Nanobody Mutations Against a DUF2188 Domain-Containing Protein

An arginine projects from a helix of the target, a DUF2188 domain-containing protein, with acidic residues beside it and a nonpolar patch of beta strands nearby. This is the site addressed by a series of nanobody (VHH) variants. Every structure and binding outcome described here is computed, and none is measured.

Target sequence: MTNKRVVQQRDDGDWEVRKPGSDRASSVTPTQAEGIDRARDILANDGGGELQVRGKNGQIRAQDTIAPGNDPRSSKG

Starting nanobody: QLQLVESGGGLVQAGGSMRLSCAASRNILLIFMGWHRQAPGKQRELVAKIIFDDAEYADSVKGRFTISRDNTKNTVYLQMNSLKVEDTAVYYCAAGEYITRWSYWGQGTQVTVSS

Co-folded model of the target and the binder:
Amino acid sequence: MTNKRVVQQRDDGDWEVRKPGSDRASSVTPTQAEGIDRARDILANDGGGELQVRGKNGQIRAQDTIAPGNDPRSSKG
Amino acid sequence: QLQLVESGGGLVQAGGSMRLSCAASRNILLIFMGWHRQAPGKQRELVAKIIFDDAEYADSVKGRFTISRDNTKNTVYLQMNSLKVEDTAVYYCAAGEYITRWSYWGQGTQVTVSS
């Protein structure tokens, strides 16, 4: 089973990180940048997987493979 | 590994415009890209950042500077308009996989705004 998170914009303008097939978002963020950041962190902590991002204007989807986390993010850089 | 090469800096009169370019060695679509600057005797500060469709700016440059990306060229731009003497600095392109975690840096390009 491939671990995957999708970053997409909600109807209210916020962004969500969602595992495909789940009833609920894993996270909701005010910006796309924060959504991507959070999704990458979630995937790294969950053993790695696929990050997919959907644009707000119907732009081409992007995907990236996230390695398992042995470099956790707990502070600002 | 990601290499970044800035270009486009130089001397410009106040009120003028200049565009900086940052060429990346690989695809940057899901990479946080940013422009930072450091004036003499000052701390390095983030000027603008972009990932995918999302761009943000420092208050001091909002309305004057625009960050953009050309994914077919793996290049990020900083369009600087209405330049002020206080915009004089070395401008650095930076990149990271996480928001505000800048792991990769270019060499810097000098921008000098004369009155």
């Amino acid at each position: 089973m491939t671990n995957k998170r999708v970053v997409q914009q909600r109807d209210d303008g916020d962004w969500e990180v969602r595992k495909p097939g789940s009833d609920r978002a894993s996270s909701v963020t005010p910006t796309q940048a924060e959504g991507i950041d959070r999704a990458r962190d979630i995937l790294a902590n969950d053993g790695g997987g696929e990050l997919q991002v959907r644009g707000k204007n119907g732009q081409i989807r992007a995907q990236d493979t996230i390695a398992p986390g042995n470099d956790p993010r707990s502070s600002k850089g | 590994q990601l290499q970044l090469v800035e270009s486009g800096g130089g001397l410009v009169q106040a009120g003028g415009s200049m565009r900086l370019s940052c060429a990346a060695s690989r695809n940057i679509l899901l990479i946080f890209m940013g422009w930072h600057r450091q004036a003499p005797g000052k701390q390095r500060e983030l000027v603008a950042k972009i990932i995918f469709d999302d761009a943000e700016y420092a208050d001091s440059v909002k309305g004057r500077f625009t960050i953009s990306r050309d994914n077919t060229k793996n290049t990020v731009y900083l369009q600087m308009n209405s330049l002020k003497v206080e915009d004089t600095a070395v401008y650095y392109c930076a990149a990271g996989e996480y928001i505000t975690r800048w792991s990769y840096w270019g060499q810097g390009t000098q921008v000098t705004v004369s009155s």

Residues are numbered sequentially along each chain, not by an antibody scheme. In the starting model, the binder's CDR1 loop spans the target's strands and helix, CDR2 lies around target Gln32 and Ala33, and CDR3 follows the helix past Asp37, Asp41 and the arginine, Arg40. Each design is built on and compared with the current lead, initially the starting nanobody.

1. What happens when F32Y in CDR1 is combined with E97R in CDR3? Result: The design ranks worse, and the starting nanobody remains the current lead. Binder Phe32 originally rests on target Ala33 and Asp37, while binder Glu97 lies against target Arg40 and hydrogen-bonds to it through the backbone. The variant has no reliably predicted binding position. The added hydroxyl or a positive charge near Arg40 could be responsible, but this pair cannot distinguish them.

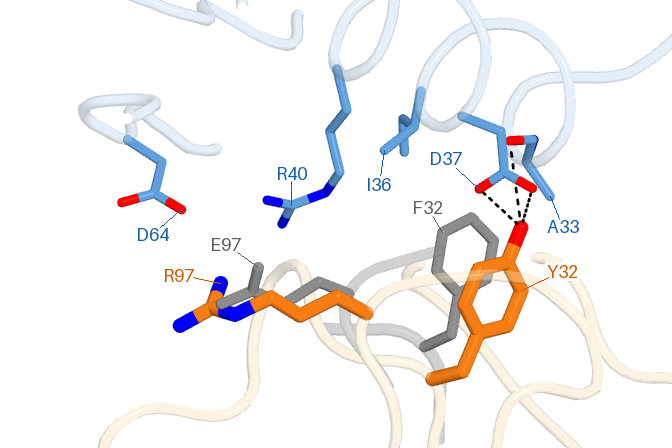
F32Y and E97R near target Ala33, Asp37 and Arg40, with old side chains gray, new ones orange and target residues blue. Here and below, any dashes link polar atoms that lie close in one sampled model; a bond that most other predictions lack is treated as absent in the text.

2. How does the binder fare with D54N in CDR2 and T100N in CDR3? Result: Predicted affinity is higher, and both mutations are carried forward. Binder Asp54 touches target Gln32 and Ala33 and hydrogen-bonds to their backbone. Asn54 instead makes a side-chain hydrogen bond to Gln32 and still touches Ala33, although binder Ile99 loses its contact with that alanine. Position 100 has no consistent target contact before or after, so the neutral amide at 54 is the likelier cause, though it is not tested alone.

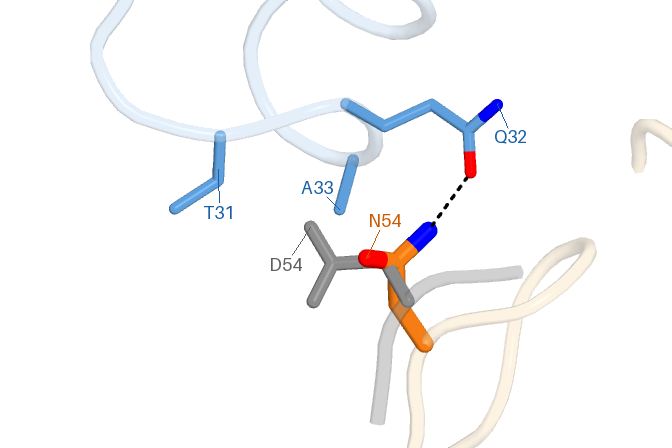
D54N beside target Thr31, Gln32 and Ala33.

3. What follows from L30W in CDR1 together with F52Y in CDR2? Result: The pair is predicted to destabilize the complex greatly and is dropped. In the current lead, binder Leu30 sits on target Leu51, Val53 and Ala62, and binder Phe52 meets target Gln32, Val53, Arg61 and Ala62. The variant cannot be placed with confidence. Both replacements add bulk over the same strand surface, which suggests crowding.

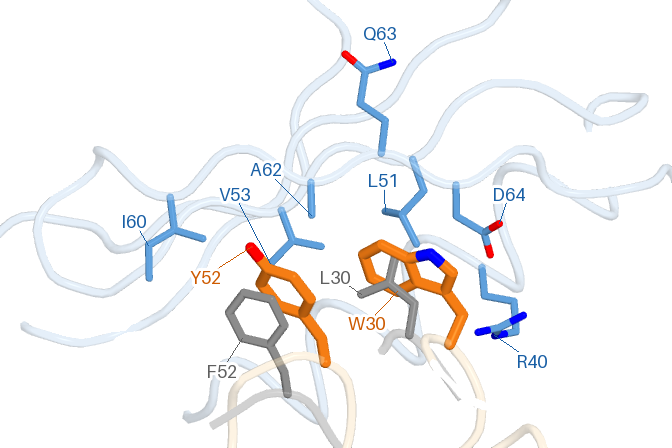
L30W and F52Y with target Arg40, Leu51, Val53 and Ala62.

4. What does L29V in CDR1 do? Result: The design ranks about the same, so Leu29 stays. Binder Leu29 rests against target Ala62, which the shorter valine only grazes, while neighboring Leu30 gains a contact with target Asp64. The packing at position 29 appears to contribute little, or its loss is easily offset.

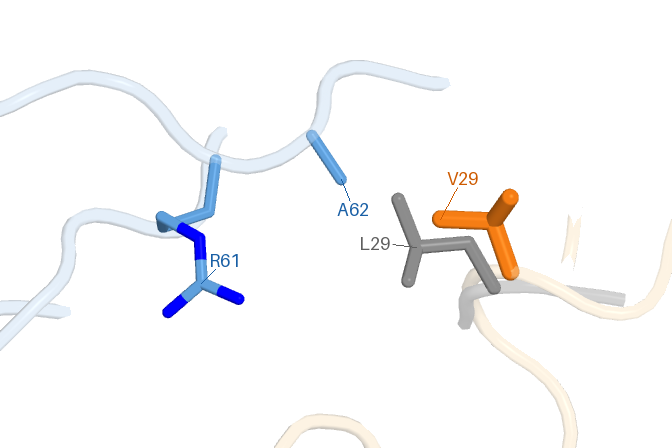
L29V next to target Arg61 and Ala62.

5. Where does a design with L30K in CDR1 and F52W in CDR2 rank? Result: It ranks far worse, and neither mutation is kept. Binder Leu30 and Phe52 share the nonpolar surface of target Val53 and Ala62, and no dependable arrangement emerges once they are replaced. Burying a lysine's charge is generally costly, and tryptophan may be too large here. Either could explain the outcome.

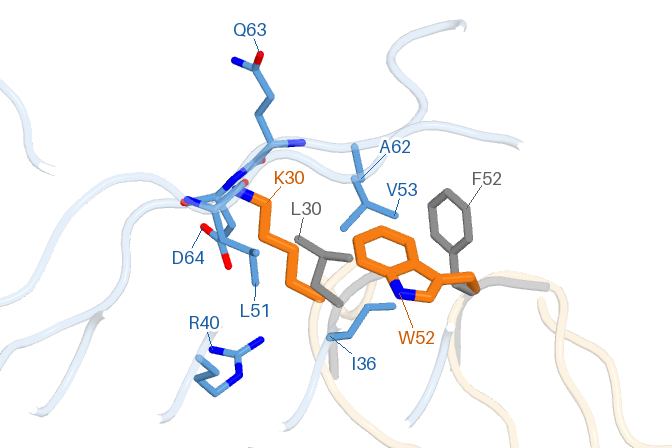
L30K and F52W laid onto the earlier design's pose, near target Ile36, Leu51, Val53 and Ala62.

6. What is the effect of the charge reversal E97K in CDR3? Result: Predicted affinity is essentially unchanged, and Glu97 is retained. Like the glutamate, binder Lys97 lies against target Arg40 and hydrogen-bonds to it through the backbone, an interaction that needs no particular charge. Elsewhere, target Gln32 trades its hydrogen bond with binder Asn54 for one with the backbone of binder Asp53. This tolerance of a positive residue shifts suspicion in design 1 toward F32Y.

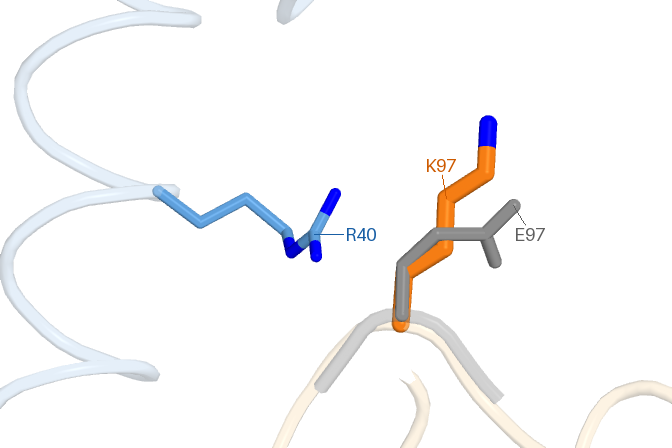
E97K alongside target Arg40.

7. How do I51L in CDR2 and Y98N in CDR3 affect the complex? Result: Together they are predicted to weaken binding and are set aside. Binder Leu51 touches target Ala33 and Ile36 just as the isoleucine does. Binder Tyr98 covers target Arg40, Asp41 and Pro72, whereas Asn98 gives up that packing for hydrogen bonds to target Asp37 and Asp41. Such bonds compete with water and may not repay the loss of a ring, although a cost from I51L cannot be excluded.

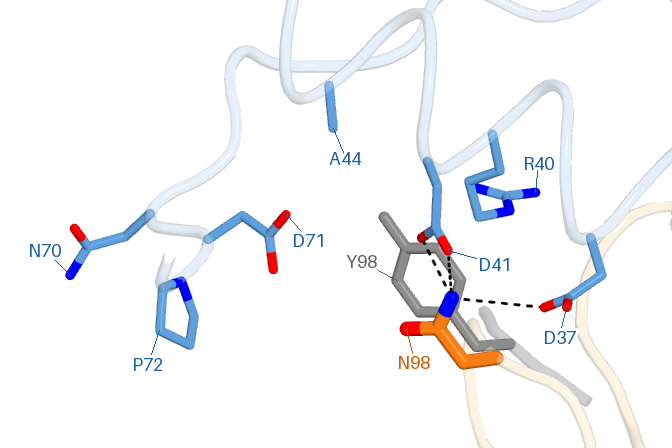
Y98N among target Asp37, Arg40, Asp41 and Pro72.

8. What comes of the adjacent CDR2 mutations F52L and D53W? Result: They are predicted to stabilize the complex, and this design becomes the current lead. Binder Phe52 spreads over target Gln32, Val53, Arg61 and Ala62, while Leu52 settles on target Ile36 and Val53, aliphatic partners that plausibly suit it. Binder Trp53 leans on target Arg61, replacing the aspartate's salt bridge. Binder Tyr98 also gains contact with target Asp37, and binder Asn54 leaves target Ala33. This comparison alone cannot divide the credit.

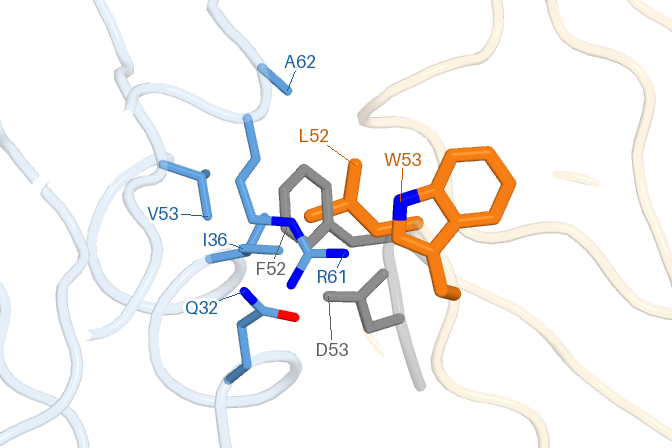
F52L and D53W with target Gln32, Ile36, Val53 and Arg61.

9. How does the design respond to F32S in CDR1? Result: Predicted affinity is much lower, so Phe32 stays. The binder's phenyl ring lies across Ala33, Ile36 and Asp37 of the target helix, and serine makes no lasting contact with the target. The loss belongs to this single mutation, most likely because a small polar side chain leaves that helix face uncovered.

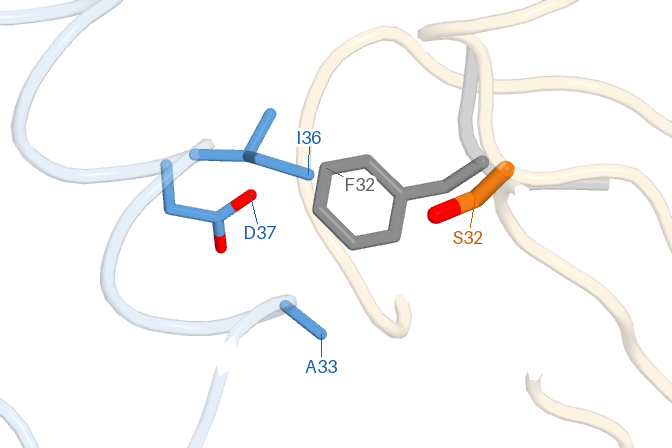
F32S opposite target Ala33, Ile36 and Asp37.

10. What happens when CDR3 carries both E97S and Y98F? Result: The design ranks worse and is not adopted. Binder Ser97 keeps the backbone hydrogen bond and packing with target Arg40, and also touches and hydrogen-bonds to target Asp71. Binder Phe98 stays on target Arg40 and Asp41, loses Asp37, and reaches Asp71, Pro72 and Arg73. Binder Leu30 gains target Ile36 as well. These contacts do not readily explain the decline, though the tyrosine hydroxyl may be missed near the helix's acidic residues.

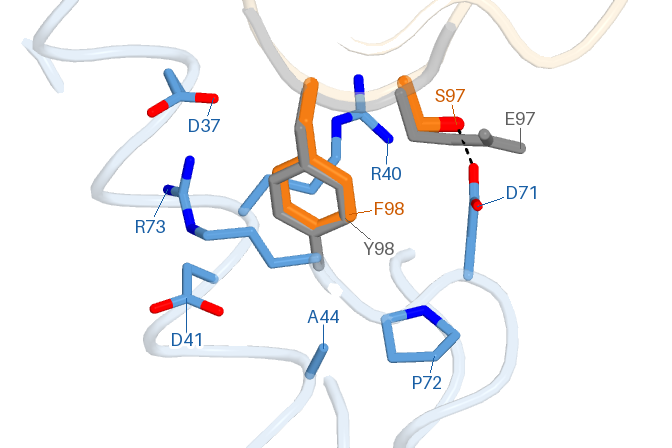
E97S and Y98F near target Arg40, Asp41, Asp71, Pro72 and Arg73.

11. What does L30E in CDR1 do to the complex? Result: It is predicted to destabilize the complex severely, and the current lead is unchanged. Binder Leu30 nestles against target Leu51, Val53, Ala62, Gln63 and Asp64, with its backbone hydrogen-bonded to target Arg40. The glutamate variant yields no trustworthy binding geometry. A carboxylate would probably have to shed water on a largely nonpolar surface, close to the like charge of Asp64.

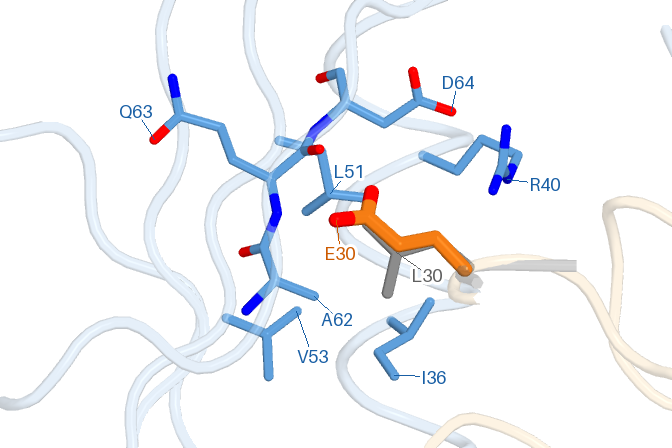
L30E laid onto the earlier design's pose, among target Leu51, Val53, Ala62 and Asp64.

12. How does W53D in CDR2 compare with the current lead? Result: It is predicted to strengthen binding and is carried forward. Binder Trp53 simply rests on target Arg61, whereas the aspartate forms a salt bridge with it, so a complementary charge seems more useful here than a large ring. The new lead differs from design 2 only by F52L, which identifies the leucine as the source of the gain in design 8.

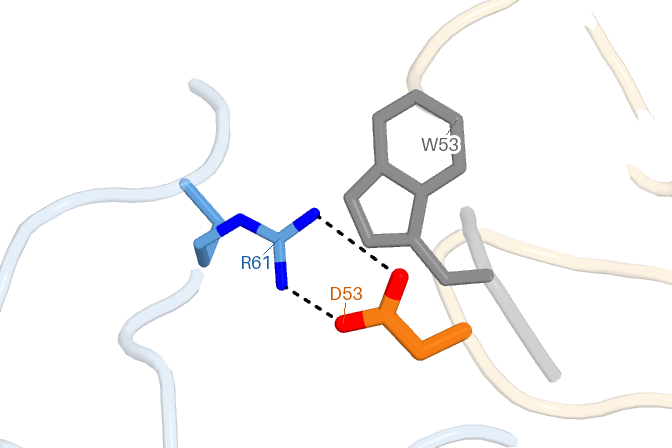
W53D beside target Arg61.

13. What is the outcome of F32Y in CDR1 with N54D in CDR2? Result: The design ranks far worse and is discarded. Binder Tyr32 still touches target Ala33 and Asp37 and adds hydrogen bonds to Asp37 and the Ala33 backbone, but lacks the phenylalanine's contact with target Ile36. Binder Asp54 exchanges the hydrogen bond to target Gln32 for contact with Ala33 and a bond to its backbone, while binder Leu52 picks up target Arg61. Designs 1 and 2 give grounds to suspect each mutation, but neither is isolated.

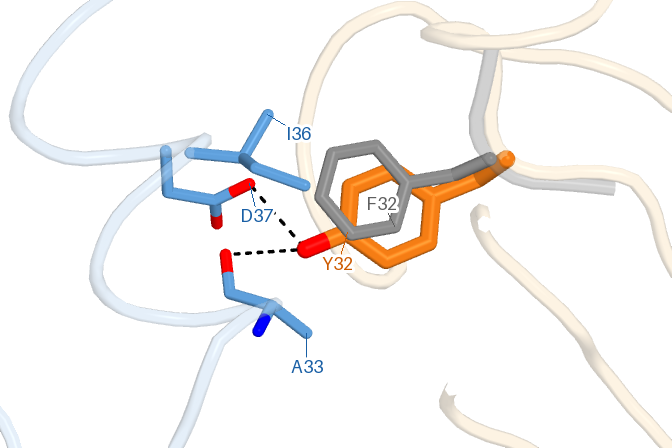
F32Y with target Ala33, Ile36 and Asp37.

14. How do N54L in CDR2 and Y98W in CDR3 fare together? Result: Predicted affinity is far lower, and both are left behind. Binder Leu54 touches target Gln32 but cannot reproduce the asparagine's side-chain hydrogen bond. Binder Trp98 keeps the tyrosine's contact with target Arg40 and loses the one with Asp41. Each position gives something up, so both may contribute.

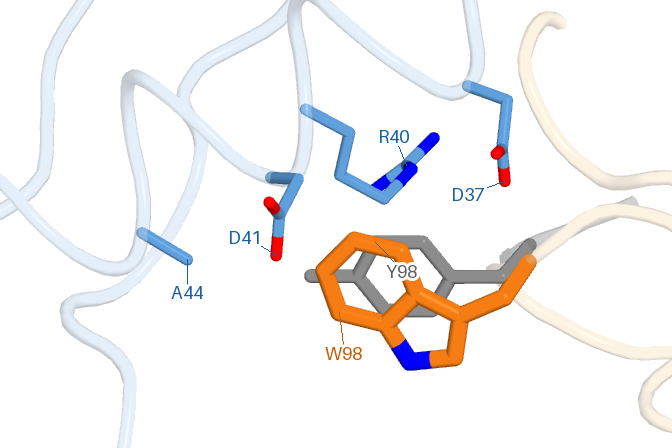
Y98W near target Asp37, Arg40, Asp41 and Ala44.

15. What changes with I99S in CDR3? Result: The mutation is predicted to weaken binding, so Ile99 remains. Both binder residues hydrogen-bond to target Asp37 through the backbone, but serine replaces the isoleucine's packing on that residue with another hydrogen bond. Binder Leu52 also shifts from target Ile36 to Arg61. The new polar bond apparently fails to make up for the lost packing.

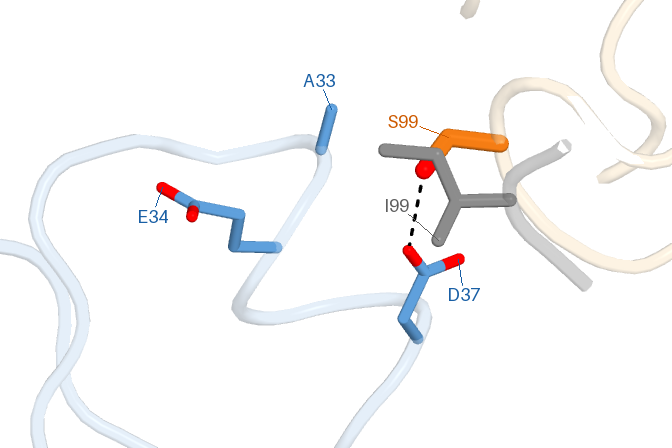
I99S next to target Ala33, Glu34 and Asp37.

16. Where does L30Y in CDR1 rank? Result: It ranks far worse than the current lead, which stands. Binder Leu30 fits between Ile36 on the target helix and the strand residues Leu51, Val53, Ala62, Gln63 and Asp64. With tyrosine there, the prediction does not settle on a credible complex. A long, rigid side chain with a polar tip presumably fits this hollow poorly.

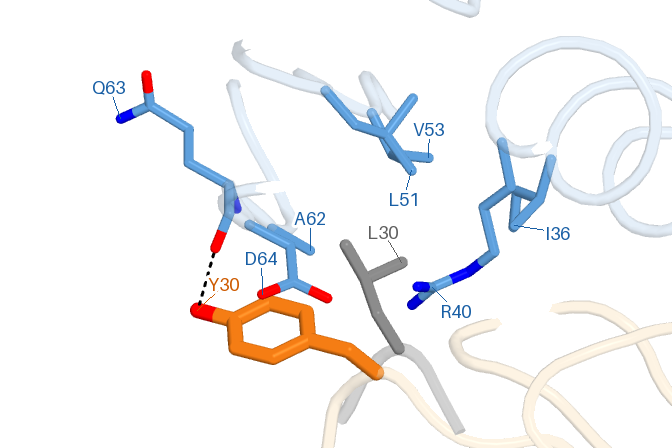
L30Y among target Ile36, Leu51, Val53 and Ala62.

17. What follows from L30F in CDR1 combined with I51M in CDR2? Result: The pair is predicted to weaken binding greatly and is not kept. Binder Phe30 preserves the leucine's strand contacts and backbone hydrogen bond to target Arg40, but both it and binder Phe32 lose target Ile36. Binder Met51 reaches that residue in addition to target Ala33, the isoleucine's partner. Disturbed packing around Ile36 is a plausible cause, consistent with other large residues at position 30, though I51M may share the blame.

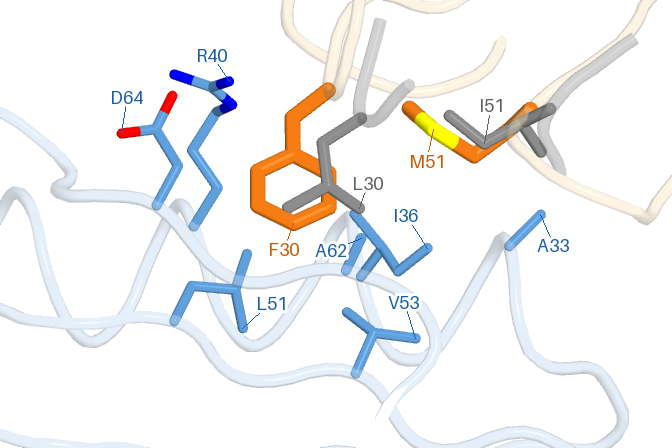
L30F and I51M with target Ala33, Ile36, Arg40, Leu51 and Val53.

The best of the series is design 12, which carries F52L, D54N and T100N. It ranks far better than the starting nanobody, and its interface is predicted with confidence.

Final nanobody: QLQLVESGGGLVQAGGSMRLSCAASRNILLIFMGWHRQAPGKQRELVAKIILDNAEYADSVKGRFTISRDNTKNTVYLQMNSLKVEDTAVYYCAAGEYINRWSYWGQGTQVTVSS

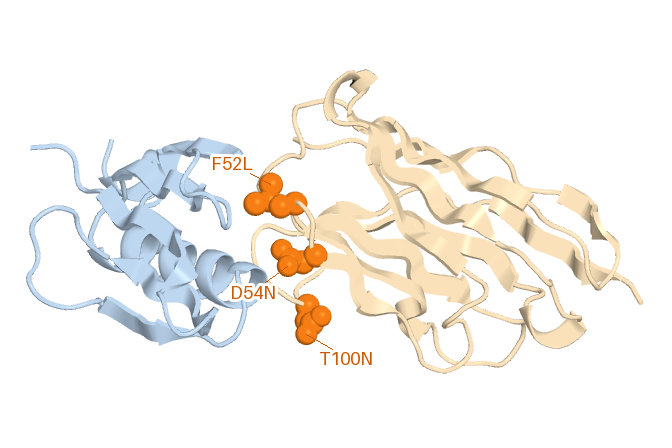
The whole final complex, with the target pale blue, the binder pale orange and side chains that differ from the start as orange spheres.

Against this target, the predictions favor a closely fitted nonpolar core. Binder Leu30 fills the hollow between helix and strands, binder Phe32 covers the helix face, and binder Leu52, preferred to phenylalanine, meets target Ile36 and Val53. At the rim, they favor aspartate at binder position 53 to pair with target Arg61 and, less certainly, asparagine at 54 for target Gln32. In CDR3, binder Ile99 and probably Tyr98 supply useful packing along the helix, while the backbone at 97 and 99 holds target Arg40 and Asp37. Binder position 29 tolerates valine, and 97 tolerates lysine.

The predictions argue against charge or aromatic bulk at binder position 30, serine at 32 or 99, and probably tyrosine at 32. They also discourage trading packing for extra hydrogen bonds to the target's acidic helix residues, since each design that does so ranks worse.